# Changing a nanobody against nitrite reductase

The target is nitrite reductase (NADH) from Paenibacillaceae.

Target sequence: MNDTQTFYPIGSIDQFLPQIGRVVQLKEIELAIFRTSNEEVFALENKSPHPKGGPIAEGIVSGHILYDPLYDWQIDLRTGLVQAPDEGQVTVFPTKLEADVIWVQL

Starting nanobody, numbered sequentially along the chain: QVQLQESGGGLVQPGGSLRLSCAASGFIIRSHSMYWVRQAPEKGLEWVSTIFARRGRTYYKDSVKGRFTVSRDNAKNTLYLQMNSLKPEDAAQYYCARSAGPEDILAYRGQGTQVTVSS

Predicted complex (target, then binder):
Amino acid sequence: MNDTQTFYPIGSIDQFLPQIGRVVQLKEIELAIFRTSNEEVFALENKSPHPKGGPIAEGIVSGHILYDPLYDWQIDLRTGLVQAPDEGQVTVFPTKLEADVIWVQL
Amino acid sequence: QVQLQESGGGLVQPGGSLRLSCAASGFIIRSHSMYWVRQAPEKGLEWVSTIFARRGRTYYKDSVKGRFTVSRDNAKNTLYLQMNSLKPEDAAQYYCARSAGPEDILAYRGQGTQVTVSS
């Protein structure tokens, strides 16, 4: 049974450096967490949509674009969509920031 | 067994240049994404530059783009940061870093090397 209404705290925002990712294990899901230079936070599944797979958390963020370390793909953090000319999508999980704590909804 | 040792820091005038080196042992530098980060007094750690594993694509913090160049010499197992047109705000302790995997992207760091910019 999926609990889509529950937000889980993953820590203070100051534990996440801007522009680089960090992995958080939440329940059965390995997340890649990204903090932008504009203090937005995004949570994606730490799995490249490329057929060969692999993690994405070591990627670099500029604006709302994640630059994939393995395949030269660009992924829009807002939607999880891979940018043209490539195709694919990463699961994006809702986040919120309350009192400097990041929360993620699975 | 994984070790990183930074060197090449020093005192330079504004507009000057320095080249930092990071000697790596215990792993093959080309096989890992490598990071430069820095810390100024009373400030948090700040990401500066990354060179990705294998093909070696590079990325930079906006404020250093066009002035800093990250590179590596795979035969010497050494990472470099060429810093040109240095500004007072670049003064910091500089560290190279390698990921320990998904849980800690900056897990391995050296002792750092100090860059001081003064007139």

Nothing here is measured; all structures and effects on binding are a model's predictions.

## p.Arg57His

True or false: p.Arg57His is predicted to bind less tightly than the starting design.

Result: False; modelled binding is roughly equal. In CDR2, histidine replaces a salt bridge to target Asp72 with a hydrogen bond, apparently an adequate substitute. The starting design remains the incumbent, the best so far.

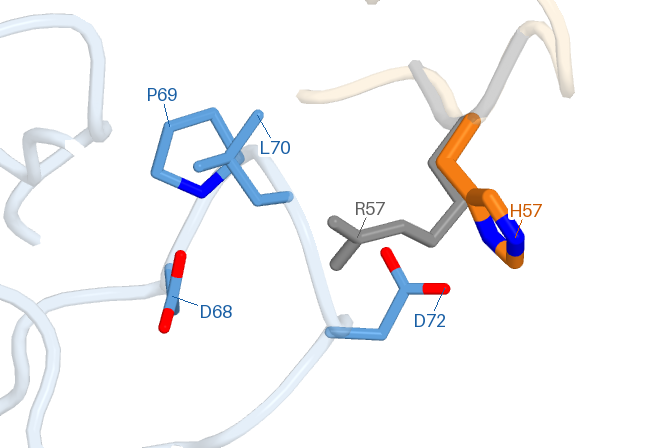
p.Arg57His near target Pro69 and Asp72, with the old side chain gray, the new one orange and target residues blue. Each close-up shows one of several predicted models, with close polar atoms joined by dashes; some don't hold up in repeat predictions, and the text doesn't count them.

## p.Pro102Gly

Pick the word for binding with p.Pro102Gly: stronger or weaker?

Result: Stronger, the model predicts. The CDR3 proline rests against target Val23, which glycine only grazes. Contacts don't explain the gain, though a freer backbone may help the loop settle. This variant becomes the incumbent.

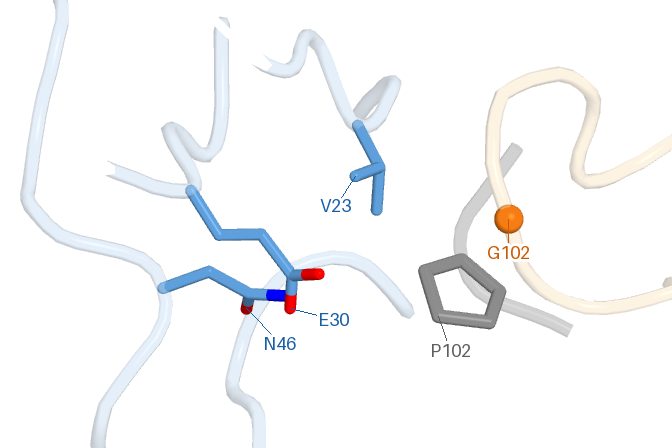
p.Pro102Gly with target Val23, Glu30 and Asn46.

## p.Arg30Ser

Would I regret ordering p.Arg30Ser?

Result: Not really; predicted binding is about the same. Neither residue at this CDR1 position keeps in contact with the target. The incumbent stays.

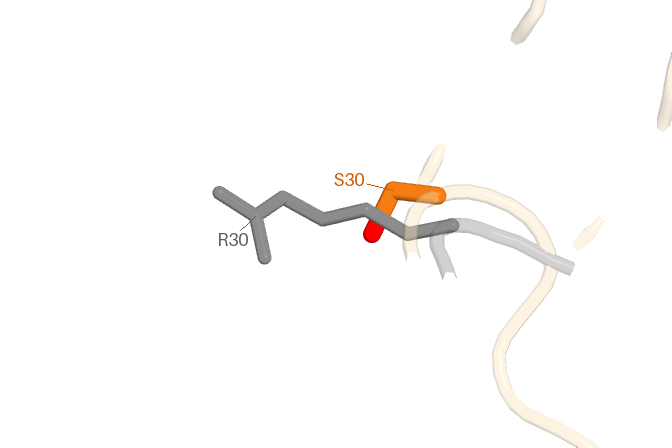
p.Arg30Ser, with no target residue near enough to draw.

## p.Tyr35Arg + p.Ser99Phe

True or false: p.Tyr35Arg + p.Ser99Phe loosens predicted binding.

Result: True; it is modelled as far weaker. In the incumbent, Tyr35 touches target Ile20 and hydrogen-bonds to the backbone of target Glu58, a residue that binder Ser99 also bonds to. The variant cannot be placed reliably. Added charge or bulk could be responsible, but neither change is isolated.

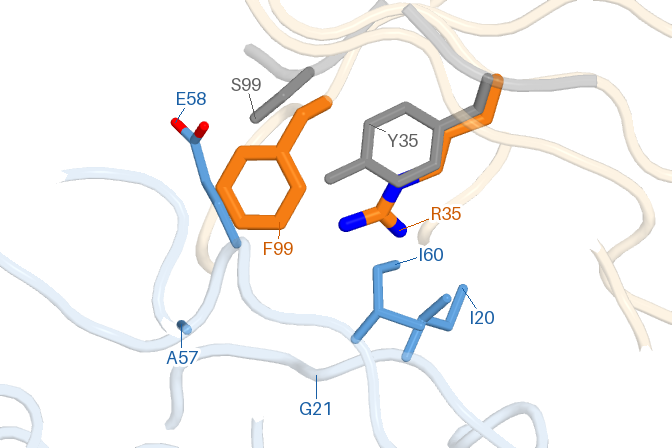
p.Tyr35Arg + p.Ser99Phe with target Ile20, Glu58 and Ile60.

## p.Phe52Asp

Stronger or weaker: which describes binding with p.Phe52Asp?

Result: Far weaker, by prediction. The CDR2 phenylalanine covers target Gly59, Ile60 and Pro69; with aspartate, the binding arrangement is uncertain. A small, charged group probably suits this largely nonpolar patch poorly.

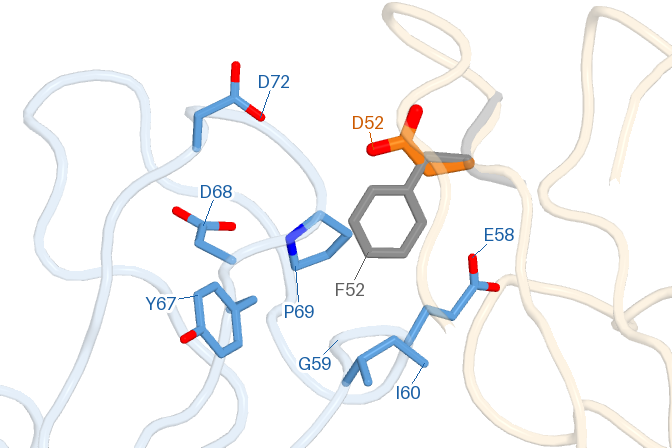
p.Phe52Asp overlaid on the earlier design's pose, with target Gly59, Ile60 and Pro69.

## p.Ile105Val + p.Ala107Gly

Is p.Ile105Val + p.Ala107Gly an order I'd regret?

Result: No, it improves predicted binding. In CDR3, valine keeps isoleucine's contact with target Glu58 but not Gly21, while position 107 has no lasting contact either way. Binder Phe52 now also reaches target Tyr67 and Asp68, and binder Glu103 forms a salt bridge with target Arg22. The smaller pair may let the nanobody seat better, though neither can be credited alone. Both join the incumbent.

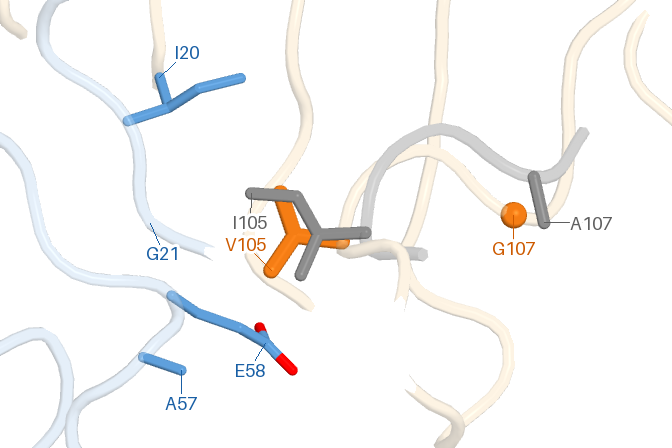
p.Ile105Val + p.Ala107Gly with target Gly21 and Glu58.

## p.Ala53Pro

True or false: p.Ala53Pro is expected to bind less tightly than the incumbent.

Result: False; it is modelled to bind more tightly. Alanine has no stable contact, whereas proline brushes target Pro69, and binder Ser33 gains a hydrogen bond to target Glu58. Proline may steady CDR2 beside Phe52. The change is carried forward.

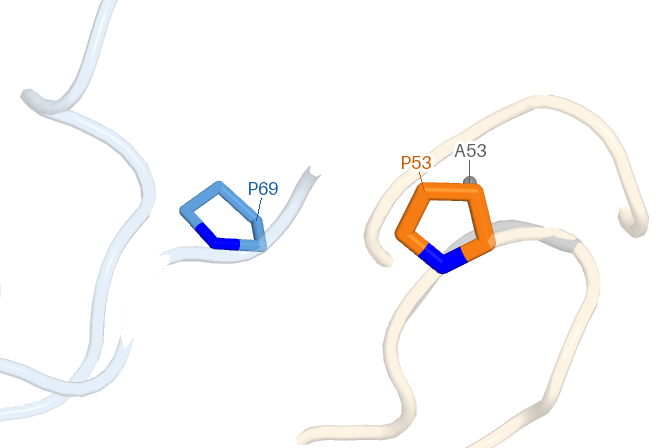
p.Ala53Pro with target Pro69.

## p.Tyr35Leu

Does p.Tyr35Leu make binding stronger or weaker?

Result: Much weaker, in the model. Leucine still meets target Ile20 but has no hydroxyl to bond with the target's Glu58 backbone. Binder Arg57 also lets go of target Asp72, and binder Glu103 loses its backbone hydrogen bond to target Val23. Tyrosine's bond may help align the wider interface.

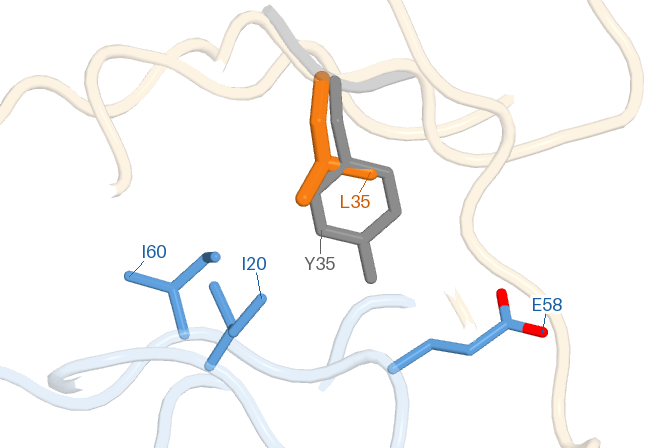
p.Tyr35Leu with target Ile20, Glu58 and Ile60.

## p.Ser99Ala

Would I be sorry to order p.Ser99Ala?

Result: Not really; computed binding is essentially unchanged. Both residues lie against target Glu58, although binder Ser33 loses its hydrogen bond there. The hydroxyl at 99 appears dispensable, but the incumbent stands.

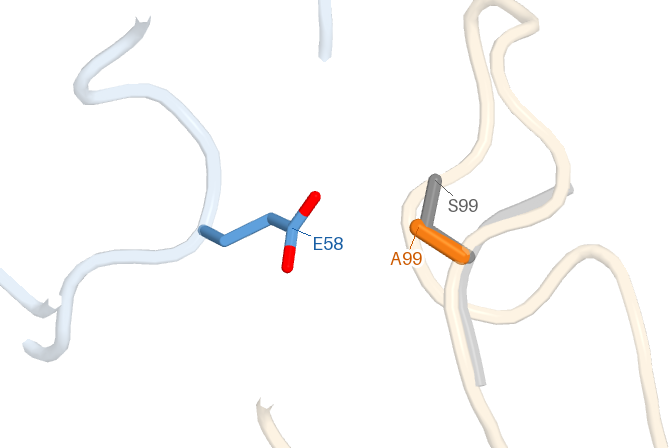
p.Ser99Ala with target Glu58.

## p.Asp104Val

True or false: p.Asp104Val weakens modelled binding.

Result: True, it is predicted to bind less tightly. Aspartate only skims target Arg22, while valine settles against target Ile20. Binder Ser99 gains a hydrogen bond to target Glu58, but the binder's Glu103 backbone bond is lost, and its Phe52 and Val105 leave target Gly59 and Glu58, respectively. The new nonpolar contact may pull CDR3 out of position.

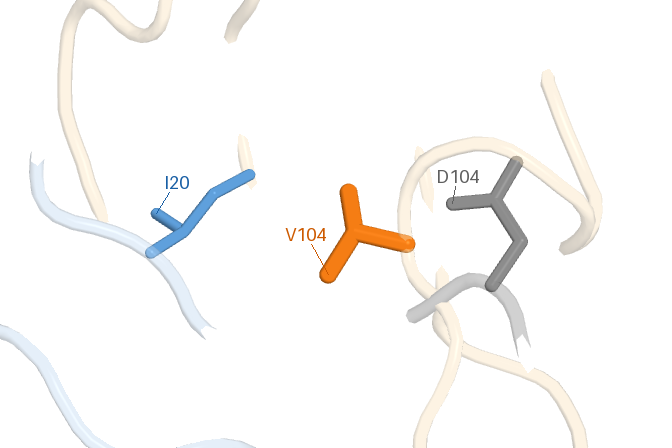
p.Asp104Val with target Ile20, the old binder overlaid on the new pose.

## p.Ser33Pro

Pick one for binding with p.Ser33Pro: stronger or weaker?

Result: Neither; the prediction is about equal. Proline trades a CDR1 hydrogen bond to target Glu58 for packing against Glu58 and Pro69, and binder Val105 reaches target Ile20. These effects may cancel. The incumbent keeps serine.

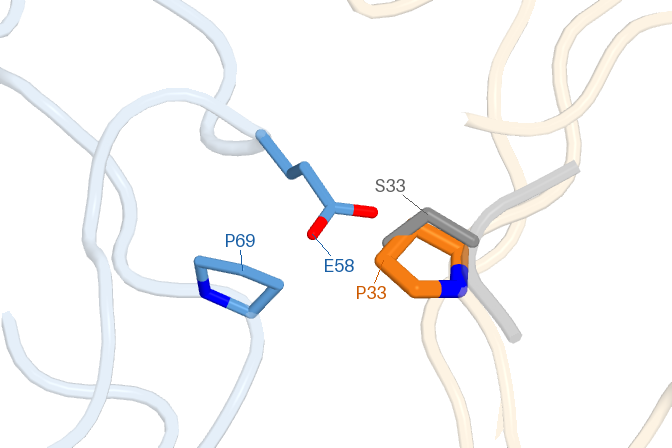
p.Ser33Pro with target Glu58 and Pro69.

## p.Asp104Gly

Is p.Asp104Gly something I'd regret ordering?

Result: Probably; predicted binding gets much worse. Glycine gives up the light touch on target Arg22, and neighbouring binder Glu103 loses its hold on target Arg22 and Val23. New contacts from binder Ser99 to target Glu58 and binder Val105 to target Gly21 do not appear to compensate. Aspartate may matter mainly for loop shape.

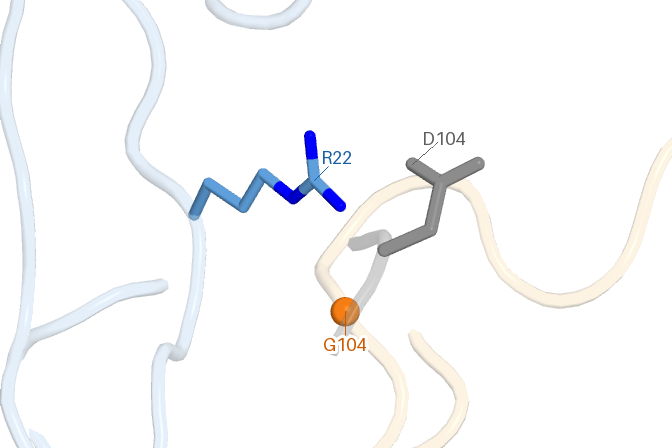
p.Asp104Gly with target Arg22.

## p.Glu103Ala + p.Val105Leu

True or false: p.Glu103Ala + p.Val105Leu has lower predicted affinity than the incumbent.

Result: True, computed binding is weaker. Alanine keeps the backbone bond to target Val23 but loses the packing there and the salt bridge to target Arg22. Leucine extends from target Glu58 to Gly21 and Ala57 as well. The lost charge pair is a plausible cause, though leucine's bulk could contribute.

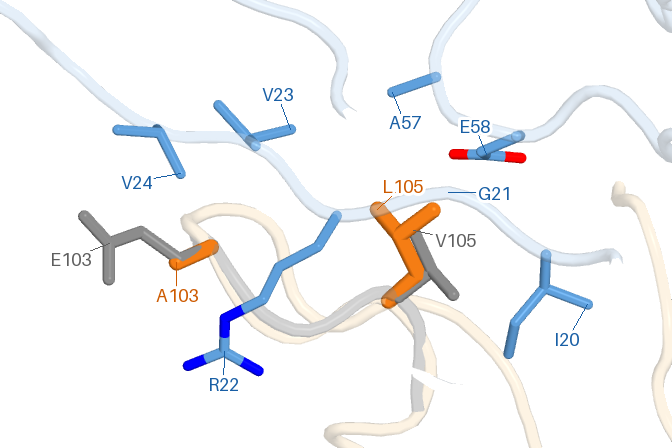
p.Glu103Ala + p.Val105Leu with target Arg22, Val23 and Glu58.

## p.Phe52Lys

Is binding stronger or weaker with p.Phe52Lys?

Result: Weaker by a wide margin, the model predicts. The incumbent's ring spans target Gly59, Ile60 and Tyr67 through Pro69, and no dependable placement emerges with lysine. Either charge seems a poor substitute for a flat, nonpolar face.

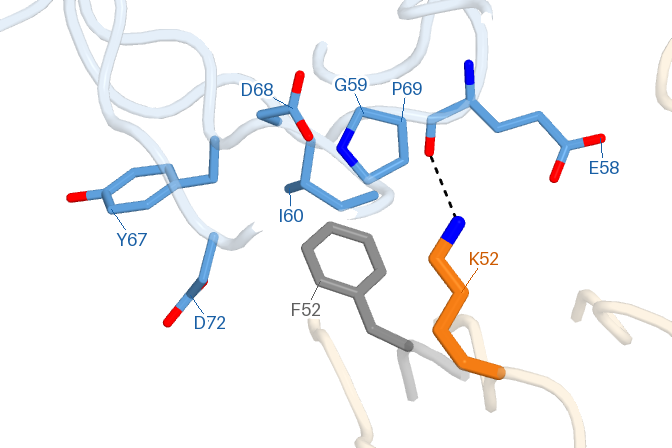
p.Phe52Lys with target Ile60, Tyr67 and Pro69.

## p.Ile28Thr

Would ordering p.Ile28Thr be cause for regret?

Result: Not really; expected binding hardly moves. Neither isoleucine nor threonine engages the target consistently from this CDR1 site. The incumbent is unchanged.

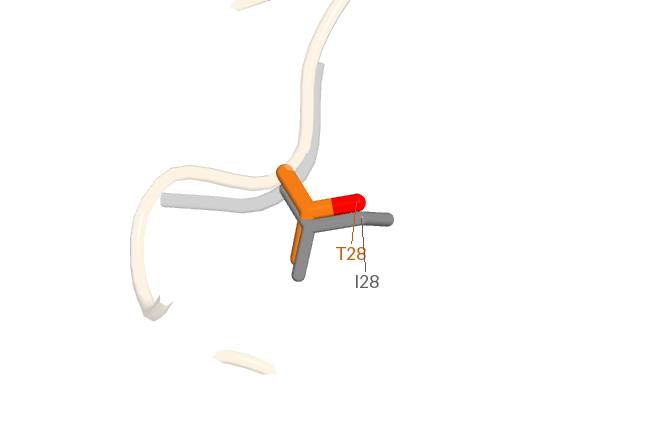
p.Ile28Thr, with no target residue within drawing range.

## p.Thr50Tyr + p.Phe52Asn

True or false: p.Thr50Tyr + p.Phe52Asn is modelled to bind less tightly.

Result: True; predicted binding falls steeply. Tyrosine, like threonine, contacts target Ile60, while asparagine exchanges the ring's broad packing for a hydrogen bond to target Asp72. The nanobody shifts, and its Tyr59 leaves target Ile60. Losing the ring would fit the other Phe52 outcomes, but crowding at position 50 may also matter.

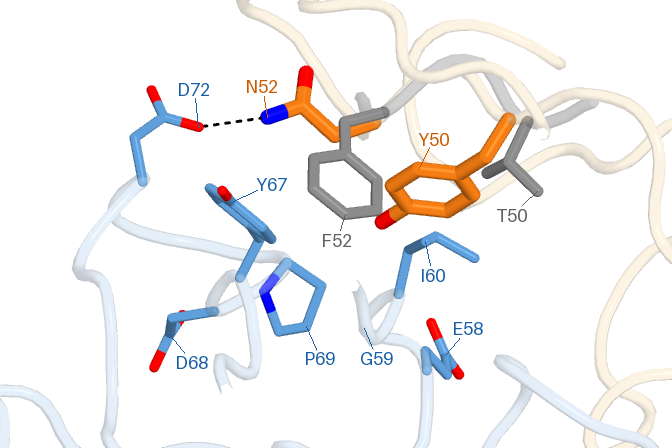
p.Thr50Tyr + p.Phe52Asn with target Ile60, Pro69 and Asp72.

## p.Asp104Tyr

Which word fits binding with p.Asp104Tyr: stronger or weaker?

Result: Far weaker, as computed. Tyrosine lies more fully against target Arg22 than aspartate does, and binder Ser99 gains a hydrogen bond to target Glu58. Yet binder Glu103 loses its packing and backbone bond with target Val23. Valine and glycine at 104 also break that bond, suggesting that aspartate holds its neighbour in place.

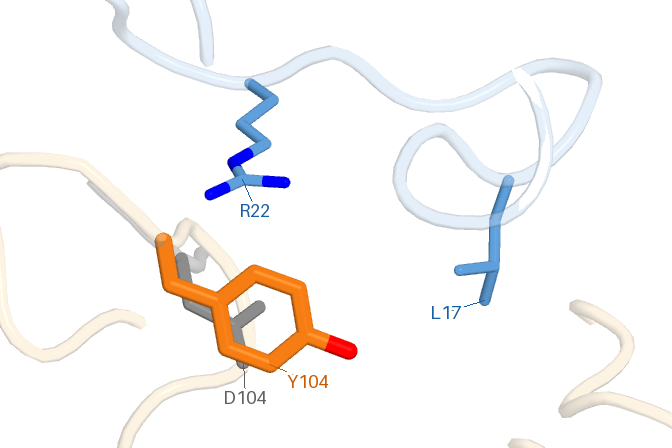
p.Asp104Tyr with target Leu17 and Arg22.

## What does this target want from a binder?

The best design carries p.Ala53Pro + p.Pro102Gly + p.Ile105Val + p.Ala107Gly. It is predicted to bind far better than the start, with a confidently modelled interface.

Final sequence: QVQLQESGGGLVQPGGSLRLSCAASGFIIRSHSMYWVRQAPEKGLEWVSTIFPRRGRTYYKDSVKGRFTVSRDNAKNTLYLQMNSLKPEDAAQYYCARSAGGEDVLGYRGQGTQVTVSS

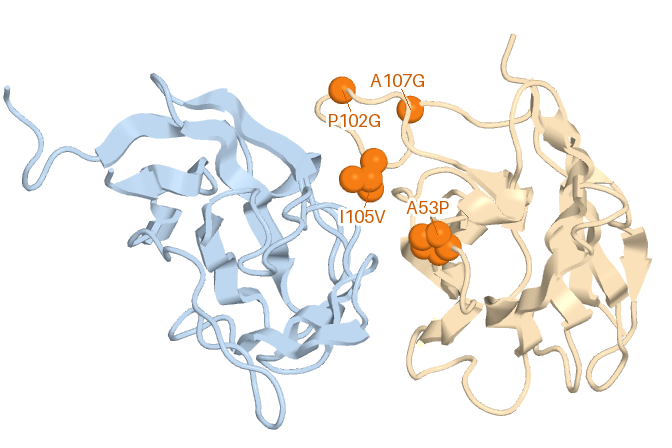
The final complex, with the target pale blue, the binder pale orange and changed side chains as orange spheres.

The predictions favor aromatic cover around target Ile60 and Ile20. Binder Phe52 spreads across the Ile60 and Pro69 patch, while binder Tyr35 combines packing on Ile20 with a hydrogen bond to the target's Glu58 backbone. The binder's Leu45, Trp47, Thr50, Tyr59 and Leu106 add packing, though none is varied alone.

Polar partners complete the modelled interface. Binder Arg55 and Arg57 pair with target Asp72, with histidine tolerated at 57. Binder Glu103 pairs with target Arg22 and bonds backbone to backbone with target Val23, apparently supported by binder Asp104. In the loops, the predictions favor Pro53, Gly102 and the smaller Val105 and Gly107 together, and are indifferent to the single changes tried at 28, 30, 33 and 99.

They disfavor charge at binder position 52, leucine at 35 and replacing Asp104, along with the paired changes that add bulk at 50, 99 or 105. Even a residue with little target contact can be costly to replace, perhaps because it positions a neighbour.